# Designing a minibinder against 3-deoxy-8-phosphooctulonate synthase

A phenylalanine sat in the middle of the site, on a target strand whose backbone was available for pairing, with helices and further strands nearby. The target was bacterial 3-deoxy-8-phosphooctulonate synthase, and the binder was an 88-residue miniprotein. All structures and binding effects described here were predicted by computation, not measured.

Target sequence: MLDVIQIPAFLCRQTDLLVAAARTGKPVTVKKGQFLAAWDMGNVVDKLRQAGNDRIILAERGASFGYNNLICDLRSLGLMRNLGCPVMLDVTHSLQLPGGQGTSSGGMREFIAPLARAGVAFGVDALFMEVHDRPAEALSDAANSFDLAELPALLEQLKRIHAVVQHG

Starting binder: HHHNIVVTVRVEIDGDIVTLTILIRPGRGRTHVVWATYRRGDGIRIPVLVRNDDDELVVVIVRAEDDPDDPDAVIVTVRIEVLERDHR

Folding the sequences together gives this model.
């Protein structure tokens, strides 16, 4: 039986939770809080390792920049990877507008592919994205998902980008 | 709650680089995609936590490692576990 402990972004600095998760001996995924700098995750990783767990994945899912806005600071990917953990970039949630006001505009969905390409070009270990088979017909949060029909073309681009940067 | 979670893993090997494309369908219409690369010999373990249509937490762990008996192959193991229902 294999269980995974995910620590959500808003709890990522809660020492008691981190220690409890580490002591399970299970893999732990920690999403970076939107108000933390990437190097602050060093303290999170240290707490997990001090408690005996080094099976850690760090996830970037956007940082606060201005009011009601998240941006993806690509430097965070490198800074967190230098902590000795695999790094995942969430290209769907990193571009969210705060406040729970979903948008049906194609603008947010329009940026998923470019952000995924930028993440691979930077050198992330993994990408996460939410995909929907008919997002253009959705009237809810699913409208901000990537279109499943476009996924094969994107993945081919990601493969090519990855190959280019491997030689550098 | 006999809702099945479908996990599809596609593996591409190009020299020393292994690329995984993991599709997780925890419910209707939604697909979570994880795209990951690793260098052969290192292996990879990717835990993904998702919610299904019954609002249950589900853990999908994809592990890939070299096949010791076939240098051109990778062994992929997928484990799926439904955790406690969220009582909120």
């Amino acid at each position: 039986m294999l269980d995974v402990i995910q620590i959500p972004a808003f709890l990522c600095r809660q020492t008691d939770l981190l220690v409890a998760a580490a002591r399970t001996g299970k893999p732990v995924t920690v999403k970076k809080g939107q108000f933390l700098a990437a190097w602050d995750m060093g303290n999170v990783v240290d707490k997990l390792r001090q408690a005996g767990n080094d099976r850690i994945i760090l996830a970037e899912r956007g940082a606060s920049f201005g009011y009601n806005n998240l941006i993806c600071d690509l430097r965070s990917l490198g800074l967190m990877r230098n902590l000795g953990c695999p790094v995942m970039l969430d290209v769907t949630h990193s571009l969210q507008l705060p406040g729970g006001q979903g948008t049906s505009s194609g603008g947010m969905r329009e940026f998923i592919a470019p952000l995924a390409r930028a993440g691979v070009a930077f050198g992330v270990d993994a990408l996460f994205m939410e995909v929907h088979d008919r997002p253009a017909e959705a009237l809810s949060d699913a409208a901000n998902s990537f279109d499943l029909a476009e996924l094969p073309a994107l993945l081919e681009q990601l493969k090519r980008i990855h190959a280019v940067v491997q030689h550098g | 709650h006999h809702h099945n979670i479908v996990v599809t893993v596609r593996v591409e090997i190009d020299g020393d680089i292994v690329t995984l494309t993991i599709l997780i369908r925890p419910g209707r219409g939604r697909t979570h995609v994880v795209w990951a690369t690793y260098r052969r010999g290192d292996g990879i373990r990717i835990p993904v936590l998702v919610r299904n249509d019954d609002d249950e937490l589900v853990v999908v762990i994809v592990r890939a490692e070299d096949d010791p008996d076939d240098p051109d192959a990778v062994i992929v193991t997928v484990r799926i576990e439904v955790l406690e229902r969220d009582h909120r």

The binder's third strand paired with that target strand through the backbones of Thr31, Val33, Trp35 and Thr37. Each variant was built on, and compared with, the best design so far, called the incumbent.

## T31I + P47N

Binder Thr31 lay against target Val131, while Pro47, on the fourth strand, touched target Val4 and Ile57. In predicted binding, the pair was an improvement over the starting design and became the incumbent.

Ile31 kept the backbone pairing and also reached target His132 and Leu148. Asn47 hydrogen-bonded to target Thr29, and binder Arg28 gained a backbone hydrogen bond to target His132. Broader nonpolar packing or the new bonds could have been responsible.

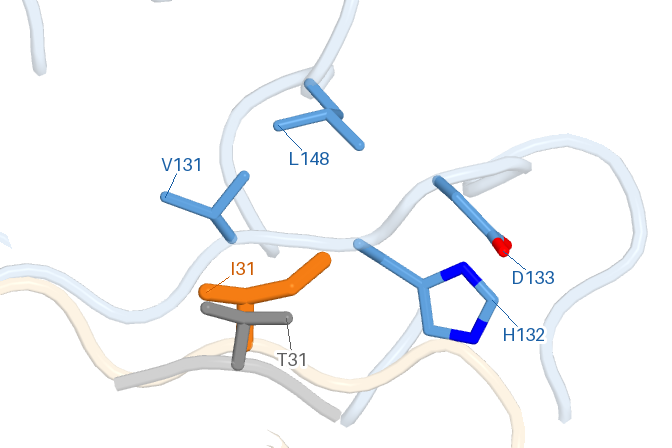
T31I is shown with the old side chain in gray, the new one in orange, and target Val131, His132, Asp133 and Leu148 in blue. The close-ups each come from a single predicted structure, whose polar contacts are dashed; only those that persist from model to model count as bonds in the text.

## V59R + R63E

On the binder's fifth strand, Val59 touched target Leu2, and Arg63 had no lasting partner. Predicted binding went up, and both edits were carried forward.

Arg59 formed a salt bridge with target Asp3, although it also approached the like-charged target Lys26. Glu63 grazed target Arg55. Better charge matching was a plausible reason, with neither edit tested alone.

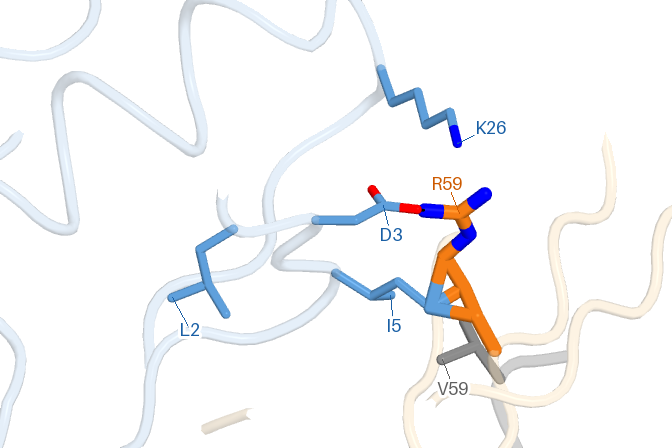
V59R is shown with target Leu2, Asp3, Ile5 and Lys26.

## H32F + V33S

In the pairing strand, binder His32 rested on target Phe128 and Glu130, and Val33 on target Val131. Modelled binding strength seemed lower than for the incumbent, which was retained.

Phe32 kept the same neighbors. Ser33 still paired with target Met129 but lost the side-chain packing, and the binder's contacts with target His132 and Asp133 disappeared. Small, polar serine may have supported the strand less well, though a cost from Phe32 could not be excluded.

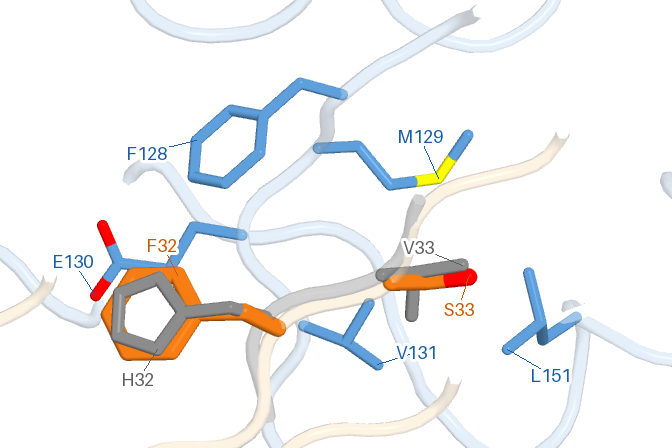
H32F and V33S are shown with target Phe128, Met129, Glu130, Val131 and Leu151.

## I17H + L23Y

On the second strand, binder Ile17 brushed target His162 and Gln166, while Leu23 made no consistent contact. Carrying these edits, the modelled complex appeared about as stable as the incumbent, and they were set aside.

His17 settled against both helix residues, and Tyr23 reached target Leu151. Target Leu155 gained binder Thr21 as a neighbor but lost Trp35, so packing may simply have been redistributed.

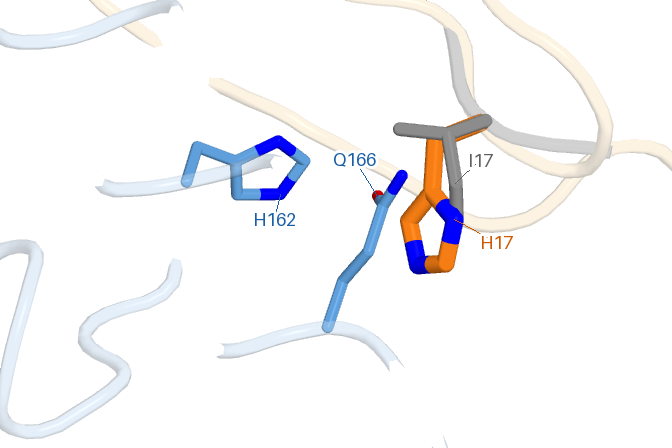
I17H is shown with target His162 and Gln166.

## G29D + I61Q

Binder Gly29, in the loop before the pairing strand, shared a backbone hydrogen bond with target Asp133. Ile61, on the fifth strand, had no steady partner. Set against the incumbent, the variant was predicted to be far worse and was dropped.

Asp29 kept the bond and touched target His132, but put its negative charge beside Asp133. Gln61 skimmed target Asp3. The binder shifted, and its Arg28 and Ile31 lost hold of His132. Repulsion or the loss of glycine's backbone freedom may have contributed.

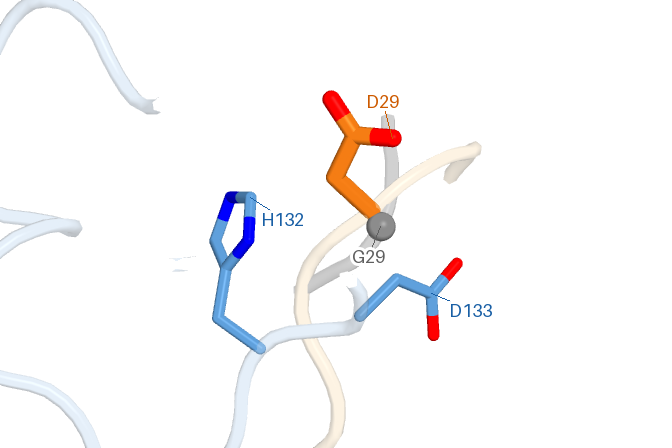
G29D is shown with target His132 and Asp133.

## I17V + T19I + H32K

Binder Ile17 lightly touched target His162 and Gln166, its strand neighbor Thr19 had no stable contact, and His32 lay on target Phe128 and Glu130. With all three swapped, the design ended up a stronger predicted binder and became the incumbent.

Val17 and Ile19 packed against target His162 and Lys159, respectively. Lys32 preserved the old packing and added a salt bridge to Glu130. A long aliphatic chain with a positive tip suits adjacent aromatic and acidic residues, but the gain belonged to the edits as a group.

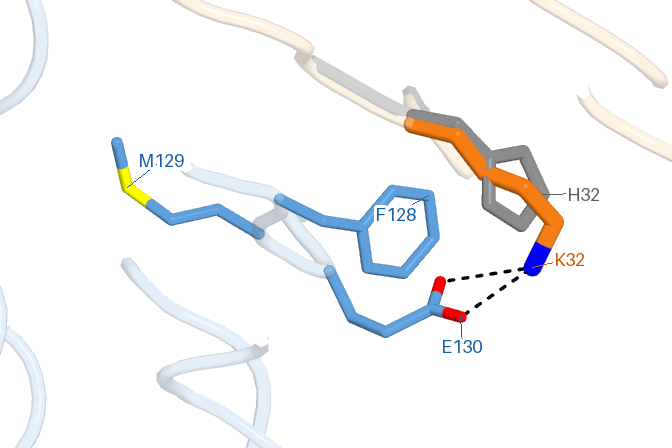
H32K is shown with target Phe128, Met129 and Glu130.

## E12D + W35F

Binder Glu12, on the first strand, formed a salt bridge with target Lys159. Trp35 nestled among target Val120, Leu127, Leu155, Leu158, Lys159 and His162. In predicted binding, the pair was a step backward and was not kept.

Asp12 retained the salt bridge. Phe35 held the backbone pairing but no longer reached Leu155 or His162, suggesting that the smaller ring underfilled this largely hydrophobic pocket.

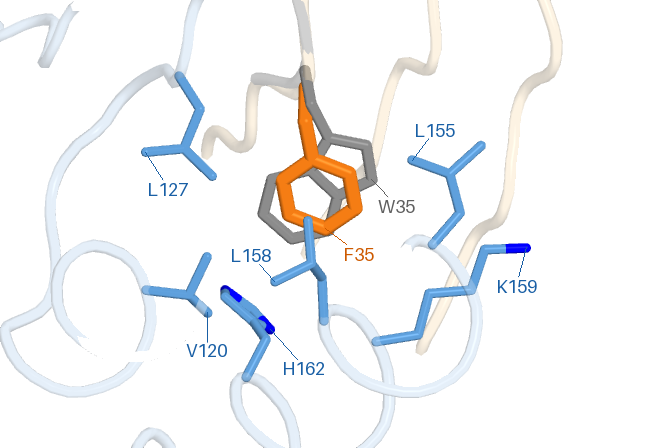
W35F is shown with target Val120, Leu127, Leu155, Leu158, Lys159 and His162.

## D53R

Binder Asp53 sat in a loop without regular target contact. Computed binding stayed about where it was, and the incumbent stood.

Arg53 found no partner either, probably leaving the reversed charge too distant to matter. Binder Lys32 lost its packing against target Glu130 at no evident cost.

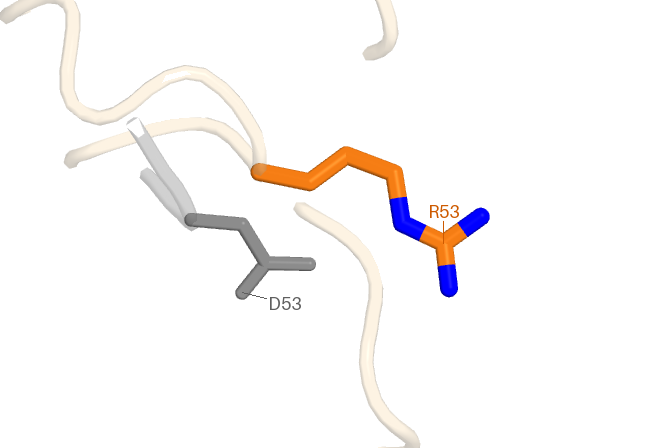
D53R is shown with no target residue near enough to draw.

## K32R + R59V + E63R

Binder Lys32 and Glu63 formed salt bridges with target Glu130 and Arg55, respectively. Arg59 lay near target Lys26, now without its earlier bridge. Predicted binding strength seemed level with the incumbent, so the edits were not adopted.

Arg32 reproduced lysine's contacts, Val59 grazed target Val4, and Arg63 had no steady partner. Undoing the earlier fifth-strand edits thus carried no net penalty. Either they mattered little by then, or Arg32 and a new hydrogen bond from binder Asn47 to target Thr29 compensated.

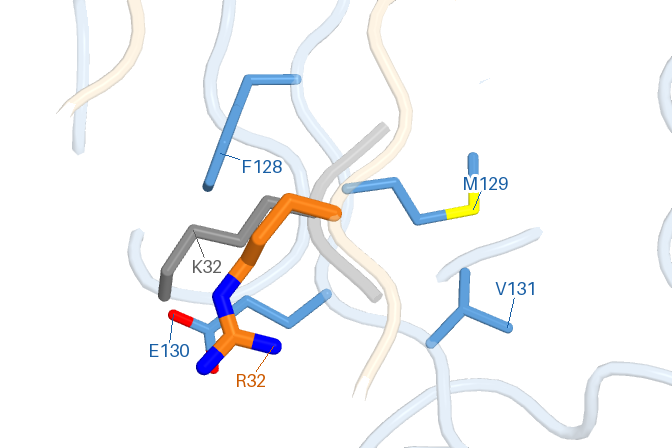
K32R is shown with target Phe128, Met129, Glu130 and Val131.

## R25Y + N47T + I61F

Binder Arg25, on the second strand, just reached target Leu148. Asn47 hydrogen-bonded with target Pro27 and Thr29, and Ile61 now leaned on Pro27. With these edits, the modelled complex appeared about as stable as the incumbent, which remained in place.

Tyr25 had no lasting contact, Phe61 stayed on Pro27, and Thr47 packed against target Asp3 and Val4. That packing may have offset the lost hydrogen bonds.

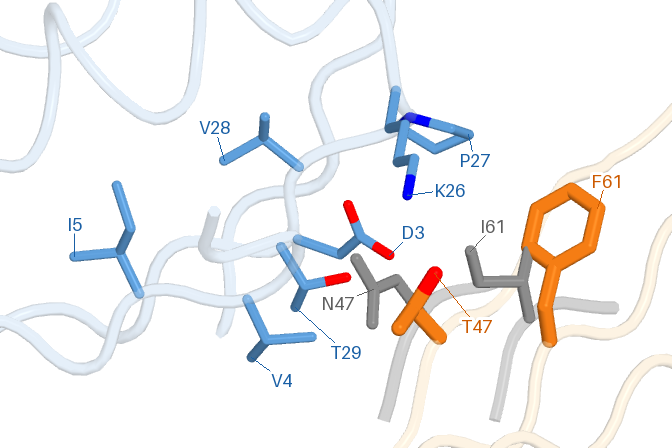
N47T and I61F are shown with target residues including Asp3, Val4, Pro27 and Thr29.

## G29K + N47L

Binder Gly29 paired with the backbone of target Asp133, while Asn47 bonded to target Pro27 and Thr29. The prediction came out far worse than for the incumbent, and the variant was discarded.

Leu47 traded the hydrogen bonds for contact with target Val4. Lys29 kept its backbone bond and pressed on target His132, which again lost binder Arg28 and Ile31. Opposite charges at binder position 29 had now accompanied the same disruption, suggesting that the side chain itself was the problem, though neither was tested alone.

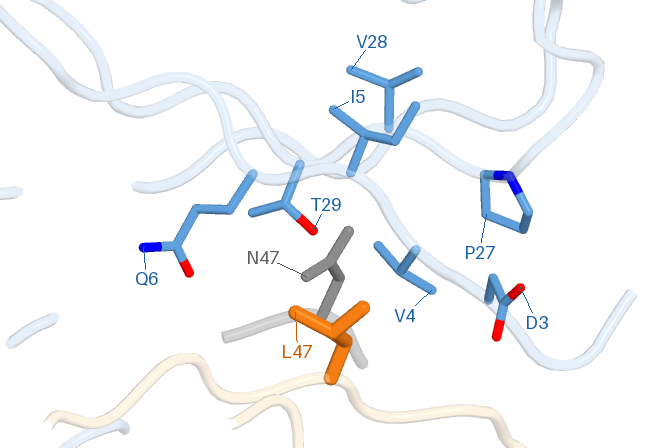
N47L is shown with target residues including Val4, Pro27 and Thr29.

## E12H + A36Y + N47F

Binder Glu12 bridged to target Lys159, Ala36 in the pairing strand touched target Ala126, and Asn47 held target Pro27 and Thr29. After these swaps, the design was expected to bind much like the incumbent and did not replace it.

His12 packed against Lys159, Tyr36 stayed on Ala126, and Phe47 met target Asp3 and Val4. The binder shifted, its Asp14 gaining a hydrogen bond to target His167 and its Arg45 escaping the charge of target Arg55. These gains may have balanced the lost polar bonds.

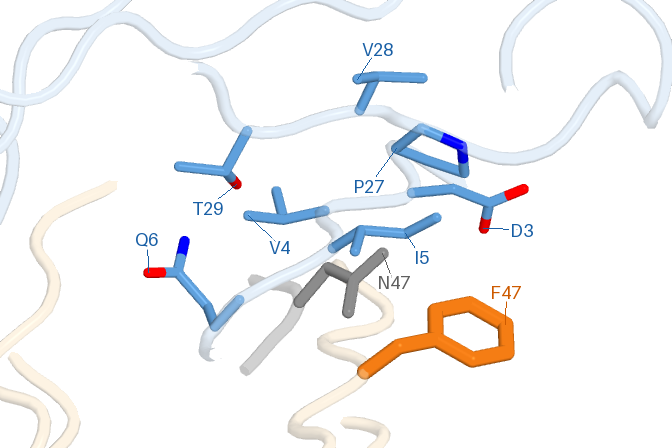
N47F is shown with target residues including Asp3, Val4, Pro27 and Thr29.

## R45A

Binder Arg45, on the fourth strand, lay against target Pro27 and Arg55, bringing two positive charges together. In predicted binding, R45A was an improvement and became the incumbent.

Ala45 kept the Pro27 contact, and binder Leu49 gained one with target Val4. This edit stood alone and so earned the credit, most likely by relieving repulsion.

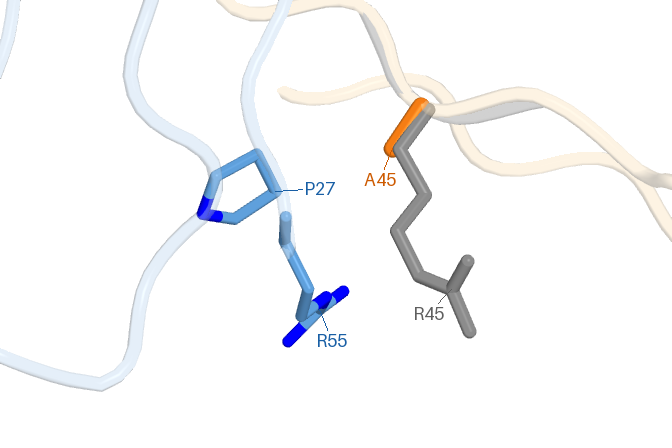
R45A is shown with target Pro27 and Arg55.

## I19Y + N47K

Binder Ile19 rested on target Lys159, and Asn47 now hydrogen-bonded with target Asp3 as well as Pro27 and Thr29. Predicted binding fell sharply, and the incumbent was kept.

The variant could not be placed reliably on the target, so no contacts explained the loss. Crowding by tyrosine, or lysine's charge near the target's basic residues, remained guesses.

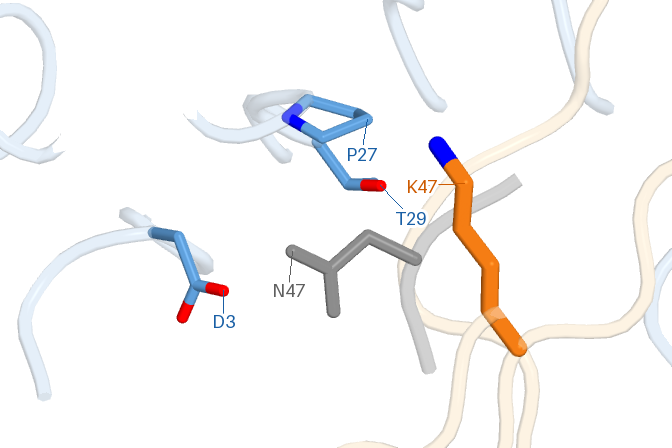
N47K is shown laid onto the earlier design's pose, with target Asp3, Pro27 and Thr29.

## E12D

Binder Glu12 still formed its salt bridge with target Lys159. Computed binding strength for the variant seemed level with the incumbent, and glutamate stayed.

The shorter Asp12 only brushed Lys159, which also lost contact with binder Trp35. The bridge therefore looked dispensable, and W35F became the likelier cause of the earlier E12D + W35F loss.

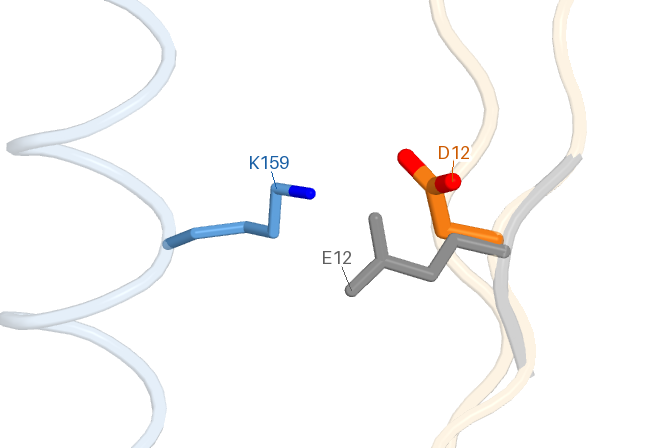
E12D is shown with target Lys159.

## T31I + P47N + V59R + R63E + I17V + T19I + H32K + R45A

The best design overall carried these eight edits. It was predicted to bind far better than the start, with a confidently modelled interface.

Final binder: HHHNIVVTVRVEIDGDVVILTILIRPGRGRIKVVWATYRRGDGIAINVLVRNDDDELVRVIVEAEDDPDDPDAVIVTVRIEVLERDHR

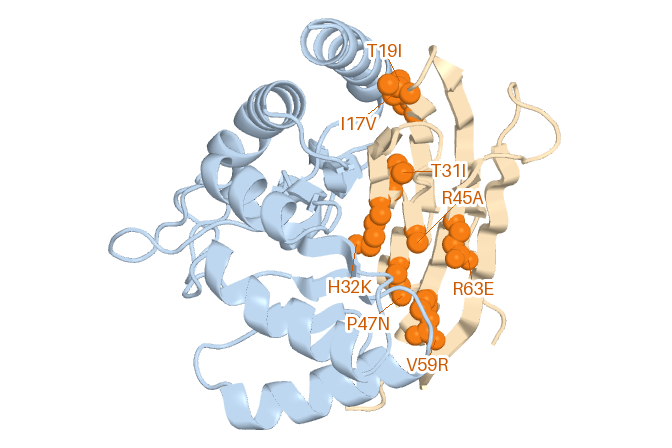
The whole final complex is shown with the target in pale blue, the binder in pale orange, and side chains that differ from the start as orange spheres.

The predictions favored a binder strand paired along target Asp125 to Val131, with tryptophan at binder position 35 filling the pocket beside the helices. On that binder strand, they favored branched nonpolar residues at 31 and 33 and a positive residue at 32, facing target Phe128 and Glu130. Binder Val17 and Ile19 added packing against the target helix. Most of these preferences were inferred from combined edits.

Near target Arg55, the predictions favored small, neutral alanine over arginine at binder position 45. Binder Arg59 and Glu63 offered complementary charges but did not appear essential. Asparagine at binder position 47 supplied hydrogen bonds, although variants with threonine or phenylalanine held level.

The predictions argued most strongly against variants that replaced binder Gly29 or combined Tyr19 with Lys47. They also argued against those that shrank binder Trp35 or put serine in place of Val33, and they gave no net reward to variants with aromatic rings at binder positions 23, 25, 36 or 61.